The target is a VapC family toxin from Rhodothermus marinus, part of a type II toxin-antitoxin system. The binding site spans several helices and their neighboring loops and strands, mixing hydrophobic side chains with charged ones and exposed backbone.

Target sequence: MPERYLLDTHVLLWVLFDPERIPERVRERLIDPHFEVYFSAASVWEIAIKAQIGRLKLTLDLNAIVEAAKHSGFEPLAIHTEHAAKIVDLPLHHRDPFDRILVAQAIVEKARLLTADSALIKCQNVELI

The binder is a 68-residue miniprotein that meets this surface with two helices.

Starting binder sequence: DKSEKRKSFLKEAMKYSKALDVLRRKIRKAKKENGGPKADNVPEVKKLTKKYDKKMEELVNYRKNLKQ

Structure prediction before any mutation:
């Protein structure tokens, strides 16, 4: 089976704008041909909200960011009803809804969610960078 | 094919990220020497900030060209 990564929102932004913040061992995996690397519509939605409320300054139009990610070999992952339904199986930790849908997507898609948030380490299918 | 795109992208993005990090450090040093974090209006800091912004624009334009 192909190995699959799903980038969390911060890791997606670091890949695109500040890749030095990603450890070298992780960057090596991101270029490994045995891996498929996805980014979620949920992350795009989170970025849009943060930009709209002034908590994130975007240097590009958000659609241009999405197209740049696609052309750089990162695959967009839509949110399907199965992803949303999976949330009911997640522990009740009062987590950010964006984190919850990302974990759910990782489980359904049999991917590893790459994150720097150590609070997610207890969740299934999570890899701390 | 997609992994080669990721490899090519990360190699180029790292060059810009390193250049931006150098400029960030110079700005931090210039601010420390000229009145701390609020020294944004000092001419040396403004000059370095303009260089940072230009390099960031180059990174943004590199990403736009990947669409093609």
């Amino acid at each position: 089976m192909p190995e699959r990564y799903l980038l969390d929102t911060h890791v997606l932004l670091w890949v695109l704008f500040d890749p030095e913040r990603i450890p070298e061992r992780v960057r090596e995996r991101l270029i490994d041909p045995h891996f498929e690397v996805y980014f979620s519509a949920a992350s795009v939605w989170e970025i849009a909200i943060k930009a709209q409320i002034g908590r994130l300054k975007l240097t590009l139009d958000l659609n241009a960011i999405v197209e740049a990610a696609k052309h750089s070999g990162f695959e967009p992952l839509a949110i399907h009803t199965e992803h949303a339904a999976k949330i009911v199986d997640l522990p009740l930790h009062h987590r950010d809804p964006f984190d919850r849908i990302l974990v759910a997507q990782a489980i359904v898609e049999k991917a590893r969610l790459l994150t720097a948030d150590s609070a997610l380490i207890k969740c299934q299918n999570v890899e701390l960078i | 094919d997609k992994s080669e795109k990721r490899k090519s992208f990360l190699k180029e993005a790292m060059k810009y990220s390193k250049a931006l990090d150098v400029l960030r450090r110079k700005i931090r040093k210039a601010k420390k020497e000229n009145g701390g974090p609020k020294a944004d209006n000092v001419p040396e800091v403004k000059k370095l900030t303009k260089k940072y912004d230009k390099k960031m624009e180059e990174l943004v334009n590199y990403r736009k060209n990947l669409k093609q």

Helix 1 runs past the target's V15 to E20, R27 to V37 and S72 to E75, while helix 2 lies near its L16, F17, T59, L60 and A68. Every structure and every effect on binding described here is computed, with no experiment behind it. Each round makes one or more swaps in the current lead, the best design so far, and is judged against it.

## Round 1: K7R

What happens when helix 1 trades one positive residue for another, in K7R? The variant scores about level with the starting design, which remains the current lead. The binder's lysine rests against the target's I31, and arginine does the same. An isoleucine side chain offers no partner for a charged tip, so the contact probably depends on the hydrocarbon stem that both residues have.

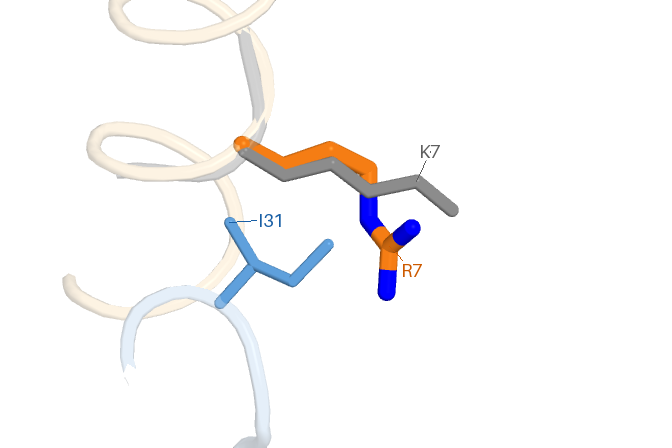
K7R beside the target's I31, with the old side chain in gray, the new one in orange and target residues in blue. Each close-up shows one of several predicted models, with close polar atoms joined by dashes; a bond that most other predictions lack is treated as absent in the text.

## Round 2: L59Y

How does L59Y, an aromatic swap in helix 2, fare? It is computed to be favorable, and Y59 is carried forward. The binder's leucine only grazed the target's F17. Tyrosine packs against F17 and hydrogen bonds to the backbone of the target's L16 and F17. Nearby, the binder's R63 switches its hydrogen bond from the L16 backbone to the target's T59.

Tyrosine seems well suited here because this patch offers both a hydrophobic ring and polar backbone, and a longer side chain with a hydroxyl can use both.

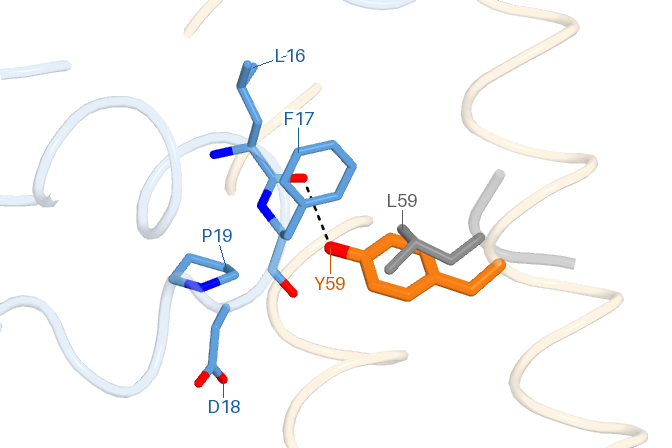
L59Y with the target's L16, F17, D18 and P19.

## Round 3: S3A

Does S3A, near the start of helix 1, make a difference? The score hardly moves, and the current lead keeps its serine. Both side chains sit against the target's P33. Alanine is essentially serine without the hydroxyl, so that group appears to contribute little.

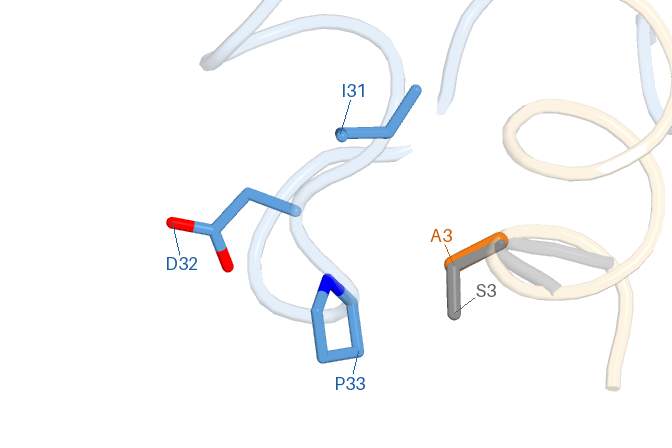
S3A next to the target's I31, D32 and P33.

## Round 4: S3L

What about a larger residue at the same position, with S3L? This variant scores far below the current lead and is dropped. Where serine nestled against the target's P33, leucine leaves the binder without a reliably predicted placement. Since alanine was tolerated, the likely problem is bulk: there may be room beside P33 only for something small.

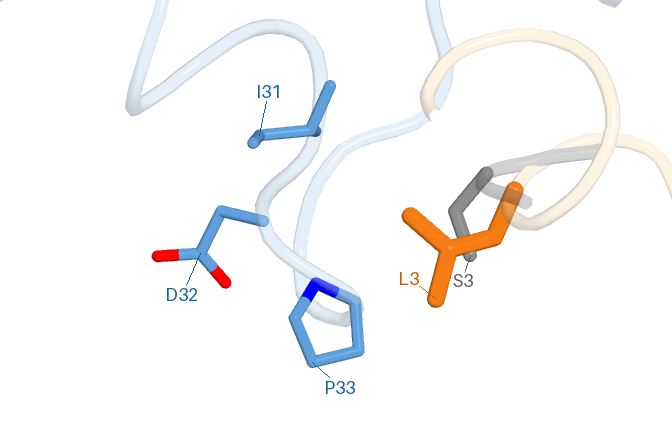
S3L with the target's I31, D32 and P33.

## Round 5: R6H

Can histidine stand in for arginine in helix 1, through R6H? The swap is computed to be strongly unfavorable, so R6 stays. This binder arginine hydrogen bonds to the backbone of the target's L30, D32, F35 and G73, and packs against its L30, V37, G73 and F74. Its own backbone also bonds to that of the target's S72.

With histidine, the model no longer settles on a convincing complex. A short, mostly uncharged ring probably cannot replace a long side chain whose tip donates hydrogen bonds in several directions.

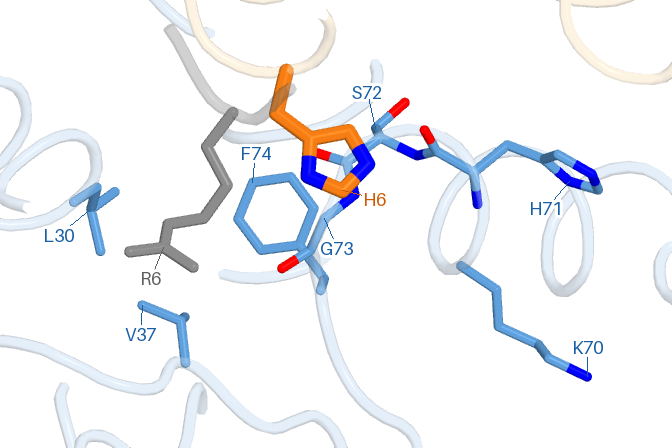
R6H, laid onto the earlier design's pose, among target residues including L30, V37, S72, G73 and F74.

## Round 6: R6F

How does a hydrophobic ring do there, in R6F? It scores far below the current lead and is discarded. No trustworthy binding arrangement emerges. The target's L30, V37 and F74 might look like good company for phenylalanine, but its side chain cannot make any of arginine's hydrogen bonds to the target backbone. Hydrophobic packing alone seems insufficient at this position.

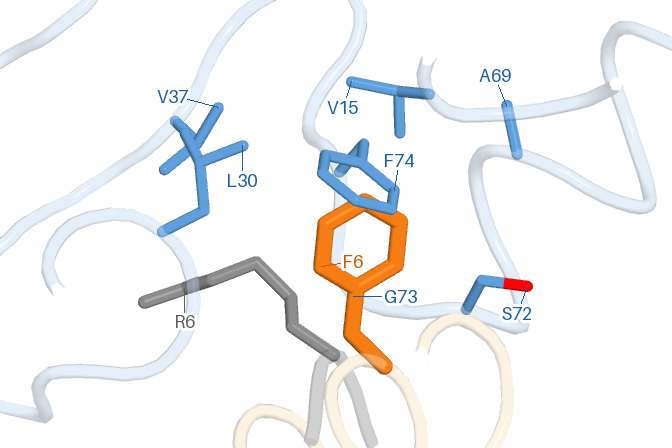
R6F, superimposed on the earlier design's pose, near target residues including V15, L30, V37 and F74.

## Round 7: K5R+D21P+K67Y

What comes of K5R+D21P+K67Y, with two swaps in helix 1 and one in the loop after helix 2? The combination is computed to be unfavorable, and none of it is kept.

The contacts look encouraging. The binder's R5 retains lysine's packing on the target's S72, adds G73 and hydrogen bonds to the H71 backbone. Y67 packs against the target's L60 and A64, where lysine only skimmed H71. P21 removes a negative charge that sat near the target's E20, and the binder's S17 gains a bond to the E20 backbone.

These changes do not explain the decline. Proline within a helix is a reasonable suspect, because it lacks the backbone NH that helical hydrogen bonding requires, but no swap here is tested alone.

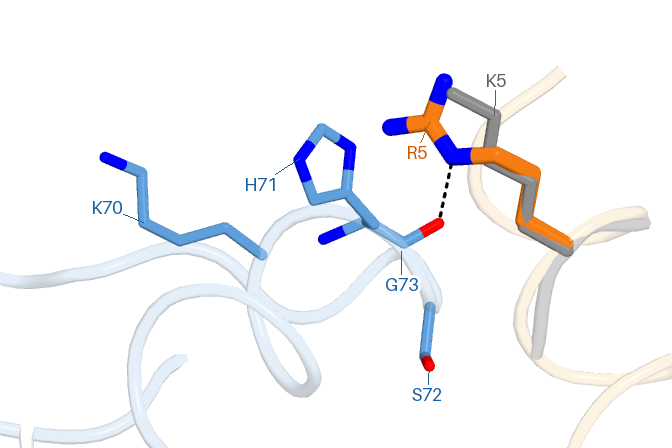
K5R with the target's K70, H71, S72 and G73.

## Round 8: K2P

How does proline fare at the very beginning of helix 1, in K2P? The result is essentially a tie, and the current lead is unchanged. The binder's K2 packed against the target's E75 and formed a salt bridge with it. Proline only brushes the target's S72, G73 and E75, while the binder's K5 picks up packing on G73.

The salt bridge therefore looks dispensable. Proline is also generally easy to accommodate in a helix's first turn, where the backbone NH is not needed.

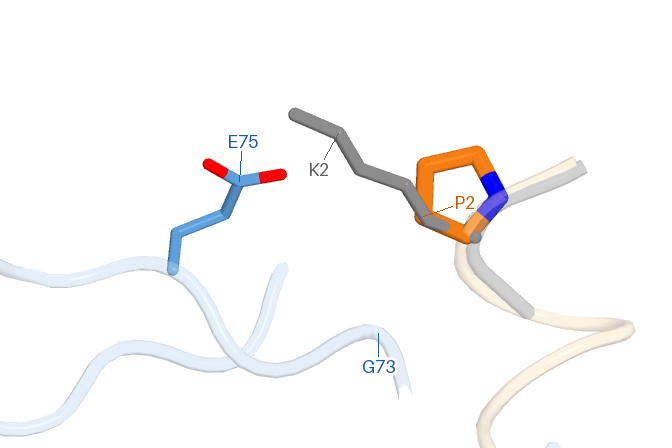
K2P near the target's G73 and E75.

## Round 9: R6Y

What does a ring with a hydroxyl do at binder position 6, in R6Y? The swap is computed to be highly unfavorable and is set aside. The binder's placement becomes uncertain, and arginine's network with the target's L30, D32, F35 and G73 has no dependable replacement. Tyrosine can donate a hydrogen bond, but a lone hydroxyl on a rigid ring is probably a poor match for backbone groups spread around a pocket.

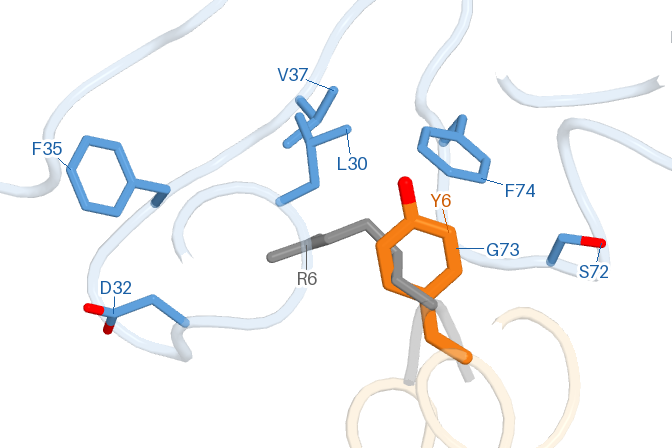
R6Y, overlaid on the earlier design's pose, with target residues including L30, D32, F35, V37 and G73.

## Round 10: V60N

What follows from V60N, a polar swap in helix 2? It scores above the current lead, and N60 joins Y59 in the design. The binder's valine packed against the target's T59 and L60. Asparagine keeps the L60 contact and hydrogen bonds to the T59 backbone.

Other binder residues adjust as well. M56 now packs on the target's T59, R63 returns from T59 to the L16 backbone, S17 shifts its hydrogen bond from D18 to E20, and F9 loses its contact with F74. A plausible reading is that the target loop has exposed backbone that an amide can satisfy and valine cannot, though the wider adjustments may contribute.

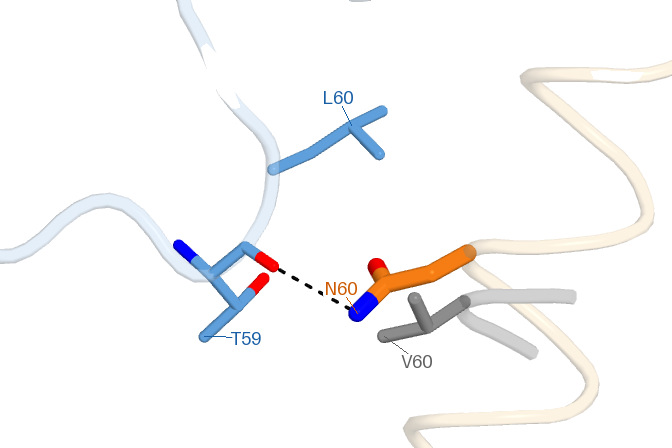
V60N against the target's T59 and L60.

## Round 11: K2P+S3A+R63L

How does K2P+S3A+R63L, spanning both helices, compare? The set is computed to be favorable, and all three swaps enter the current lead.

The binder's P2 gives up the salt bridge to the target's E75, and A3 keeps serine's contact with P33. L63 loses arginine's hydrogen bond to the target's L16 backbone but still packs against F17, L60 and A68. Elsewhere, the binder's K5, F9 and K18 gain packing on the target's G73, F74 and E20 respectively, while the binder's A13 loses contact with P19.

K2P and S3A were each neutral in an earlier lead, which points toward R63L: leucine may suit those hydrophobic neighbors better than a charged residue does. It is never tested alone, however, so the gain belongs to the combination.

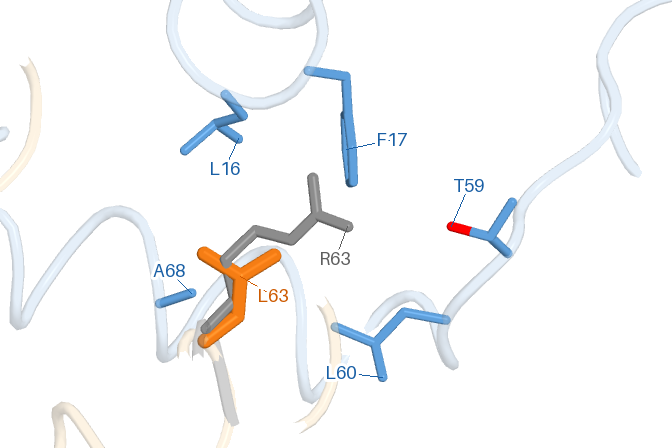
R63L among the target's L16, F17, T59, L60 and A68.

## Round 12: R6N

Could a small amide serve at binder position 6, through R6N? The variant scores far below the current lead and is not retained. The prediction yields no dependable docking arrangement. Asparagine can hydrogen bond to backbone, but it is uncharged and much shorter than arginine, so it probably cannot reach across to the target's L30, D32 and F35.

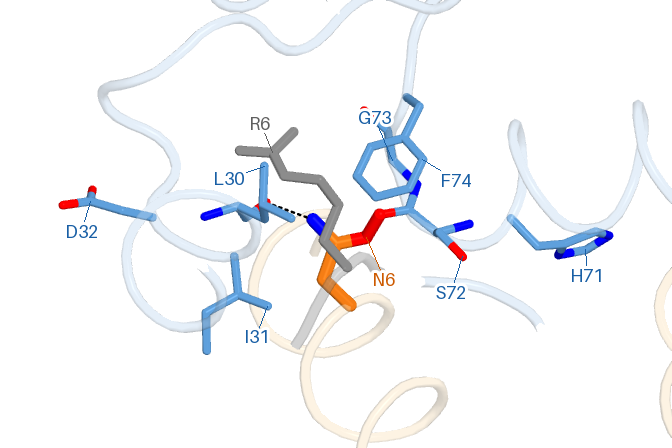
R6N with target residues including L30, D32, S72, G73 and F74.

## Round 13: R6Q

And a longer amide, with R6Q? This too is computed to be strongly unfavorable, and arginine remains. Here the modelled complex shows what goes missing. Glutamine keeps the backbone-to-backbone bond with the target's S72, the hydrogen bond to G73 and the packing on G73 and F74. It loses the bonds to L30, D32 and F35 and the packing on L30 and V37. Farther away, the binder's S17 loses its bond to the target's E20, and N60 its packing on T59.

Holding only one side of the pocket appears inadequate. Arginine's combination of reach, positive charge and hydrogen bond donors would explain why every replacement tried falls short.

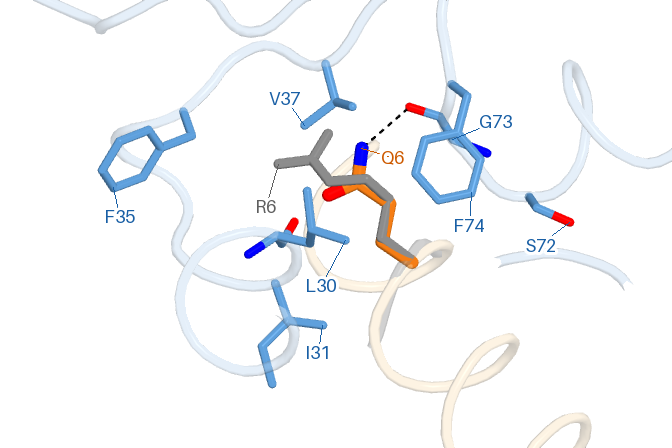
R6Q with target residues including L30, F35, V37, G73 and F74.

## Round 14: K18M

Does removing a charge from helix 1 with K18M matter? The computed effect is negligible, so K18 stays. The binder's lysine lay against the target's E20, while methionine makes no persistent contact with the target. Despite the opposite charges, the original pairing seems to add little, perhaps because it is exposed to water.

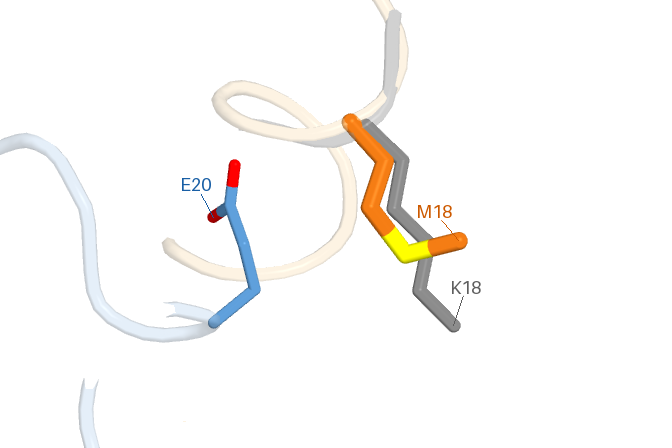
K18M near the target's E20.

## Round 15: K7E

What if a charge is reversed, as in K7E? The variant scores on a par with the current lead and is not adopted. The binder's glutamate leans on the target's I31 just as lysine did. Together with K7R, this supports the idea that the stem makes the contact and the sign of the charge matters little.

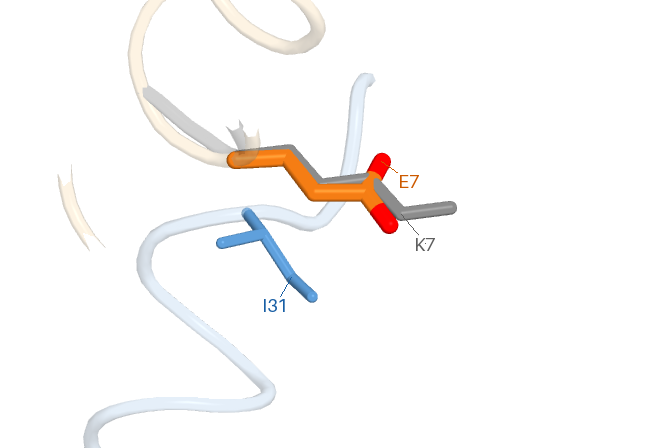
K7E beside the target's I31.

## Round 16: P2Q

How does P2Q, at the start of helix 1, turn out? It is computed to be about neutral, and proline is kept. The binder's P2 makes only glancing contact with the target's S72 and G73. Glutamine packs against G73 and E75 and hydrogen bonds to E75. As with the original lysine, engaging this glutamate brings no evident reward.

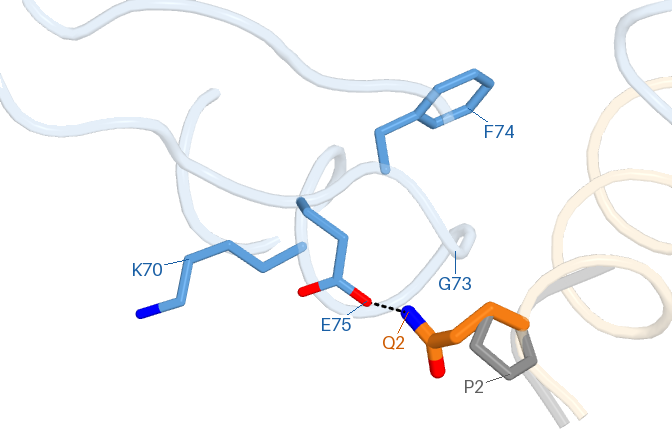
P2Q with the target's K70, G73, F74 and E75.

## Round 17: D1S+L10F+K50A

What is the effect of D1S+L10F+K50A? The trio scores about the same as the current lead and goes no further. Binder positions 1, at the chain's tip, and 50, in helix 2, have no lasting target contact before or after. In helix 1, L10 only lightly touched the target's V15, P19, R27, L30 and I31, whereas F10 packs against all of them and F74 too.

The contacts do not explain why this fuller packing earns nothing, and offsetting effects from the other swaps cannot be excluded.

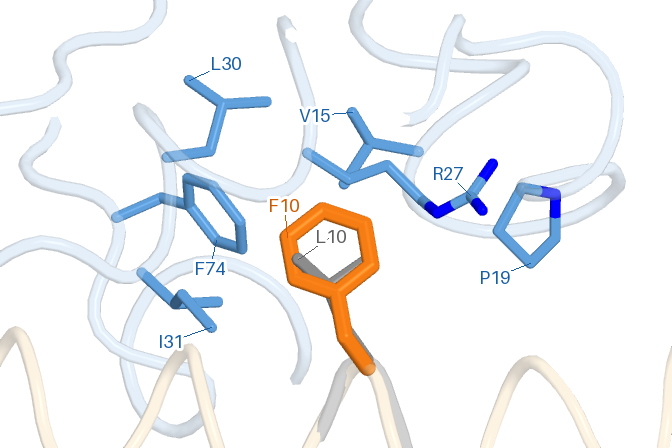
L10F among the target's V15, P19, R27, L30, I31 and F74.

## Round 18: K7R+L10F+M14I

How does that phenylalanine do in different company, in K7R+L10F+M14I? Again the score is roughly unchanged, and the current lead stands. The binder's R7 keeps the contact with the target's I31, and F10 fills the same patch as before. I14 retains methionine's packing on the target's P19 and R27 but loses E20.

That loss could mask a gain from F10. With both combinations neutral, though, the simpler inference is that leucine already suffices at position 10.

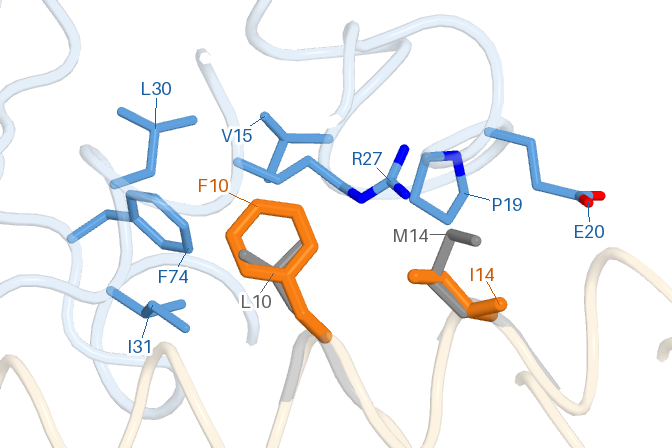
L10F+M14I with the target's V15, P19, E20, R27, L30, I31 and F74.

## Round 19: P2L

Does a hydrophobic side chain at binder position 2, through P2L, change anything? It scores neither clearly above nor below the current lead, so P2 remains. Leucine packs against the target's G73 and E75, making closer contact than proline's light touch on S72 and G73. Lysine, proline, glutamine and leucine have all performed similarly here, suggesting a permissive edge of the interface.

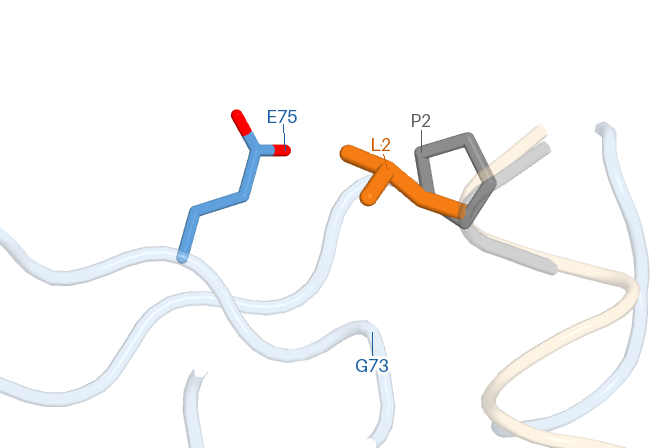
P2L next to the target's G73 and E75.

## What this target wants

The best design overall is the one from round 11, carrying K2P+S3A+L59Y+V60N+R63L. It scores far above the starting design, and its interface is predicted with confidence.

Final binder sequence: DPAEKRKSFLKEAMKYSKALDVLRRKIRKAKKENGGPKADNVPEVKKLTKKYDKKMEEYNNYLKNLKQ

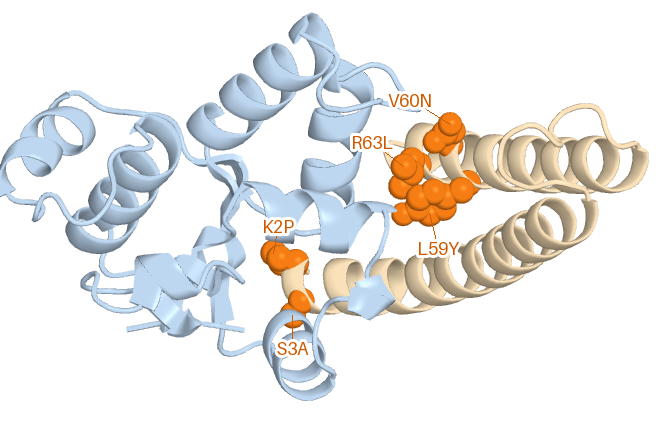
The whole final complex, with the target in pale blue, the binder in pale orange and side chains that differ from the start as orange spheres.

Above all, the predictions favor arginine at binder position 6, bridging the backbone of the target's L30, D32, F35 and G73. They also favor a small residue, serine or alanine, at position 3 against the target's P33. Along the same helix, F9 covers the target's V15, L16, S72 and F74, and S17 hydrogen bonds to D18 and E20, although neither binder position was varied.

On helix 2, the predictions favor side chains that pair packing with hydrogen bonds to exposed backbone: tyrosine at 59 for the target's L16 and F17, and asparagine at 60 for its T59 and L60. Leucine at 63 fits the hydrophobic patch formed by the target's F17, L60 and A68, with the caveat that it arrived alongside other swaps.

Binder positions 2, 7 and 18 appear tolerant, and extra packing at 10 shows no computed benefit. What the predictions argue against is replacing R6 with a ring or an amide, adding bulk at position 3 and, more tentatively, putting proline within helix 1 at position 21.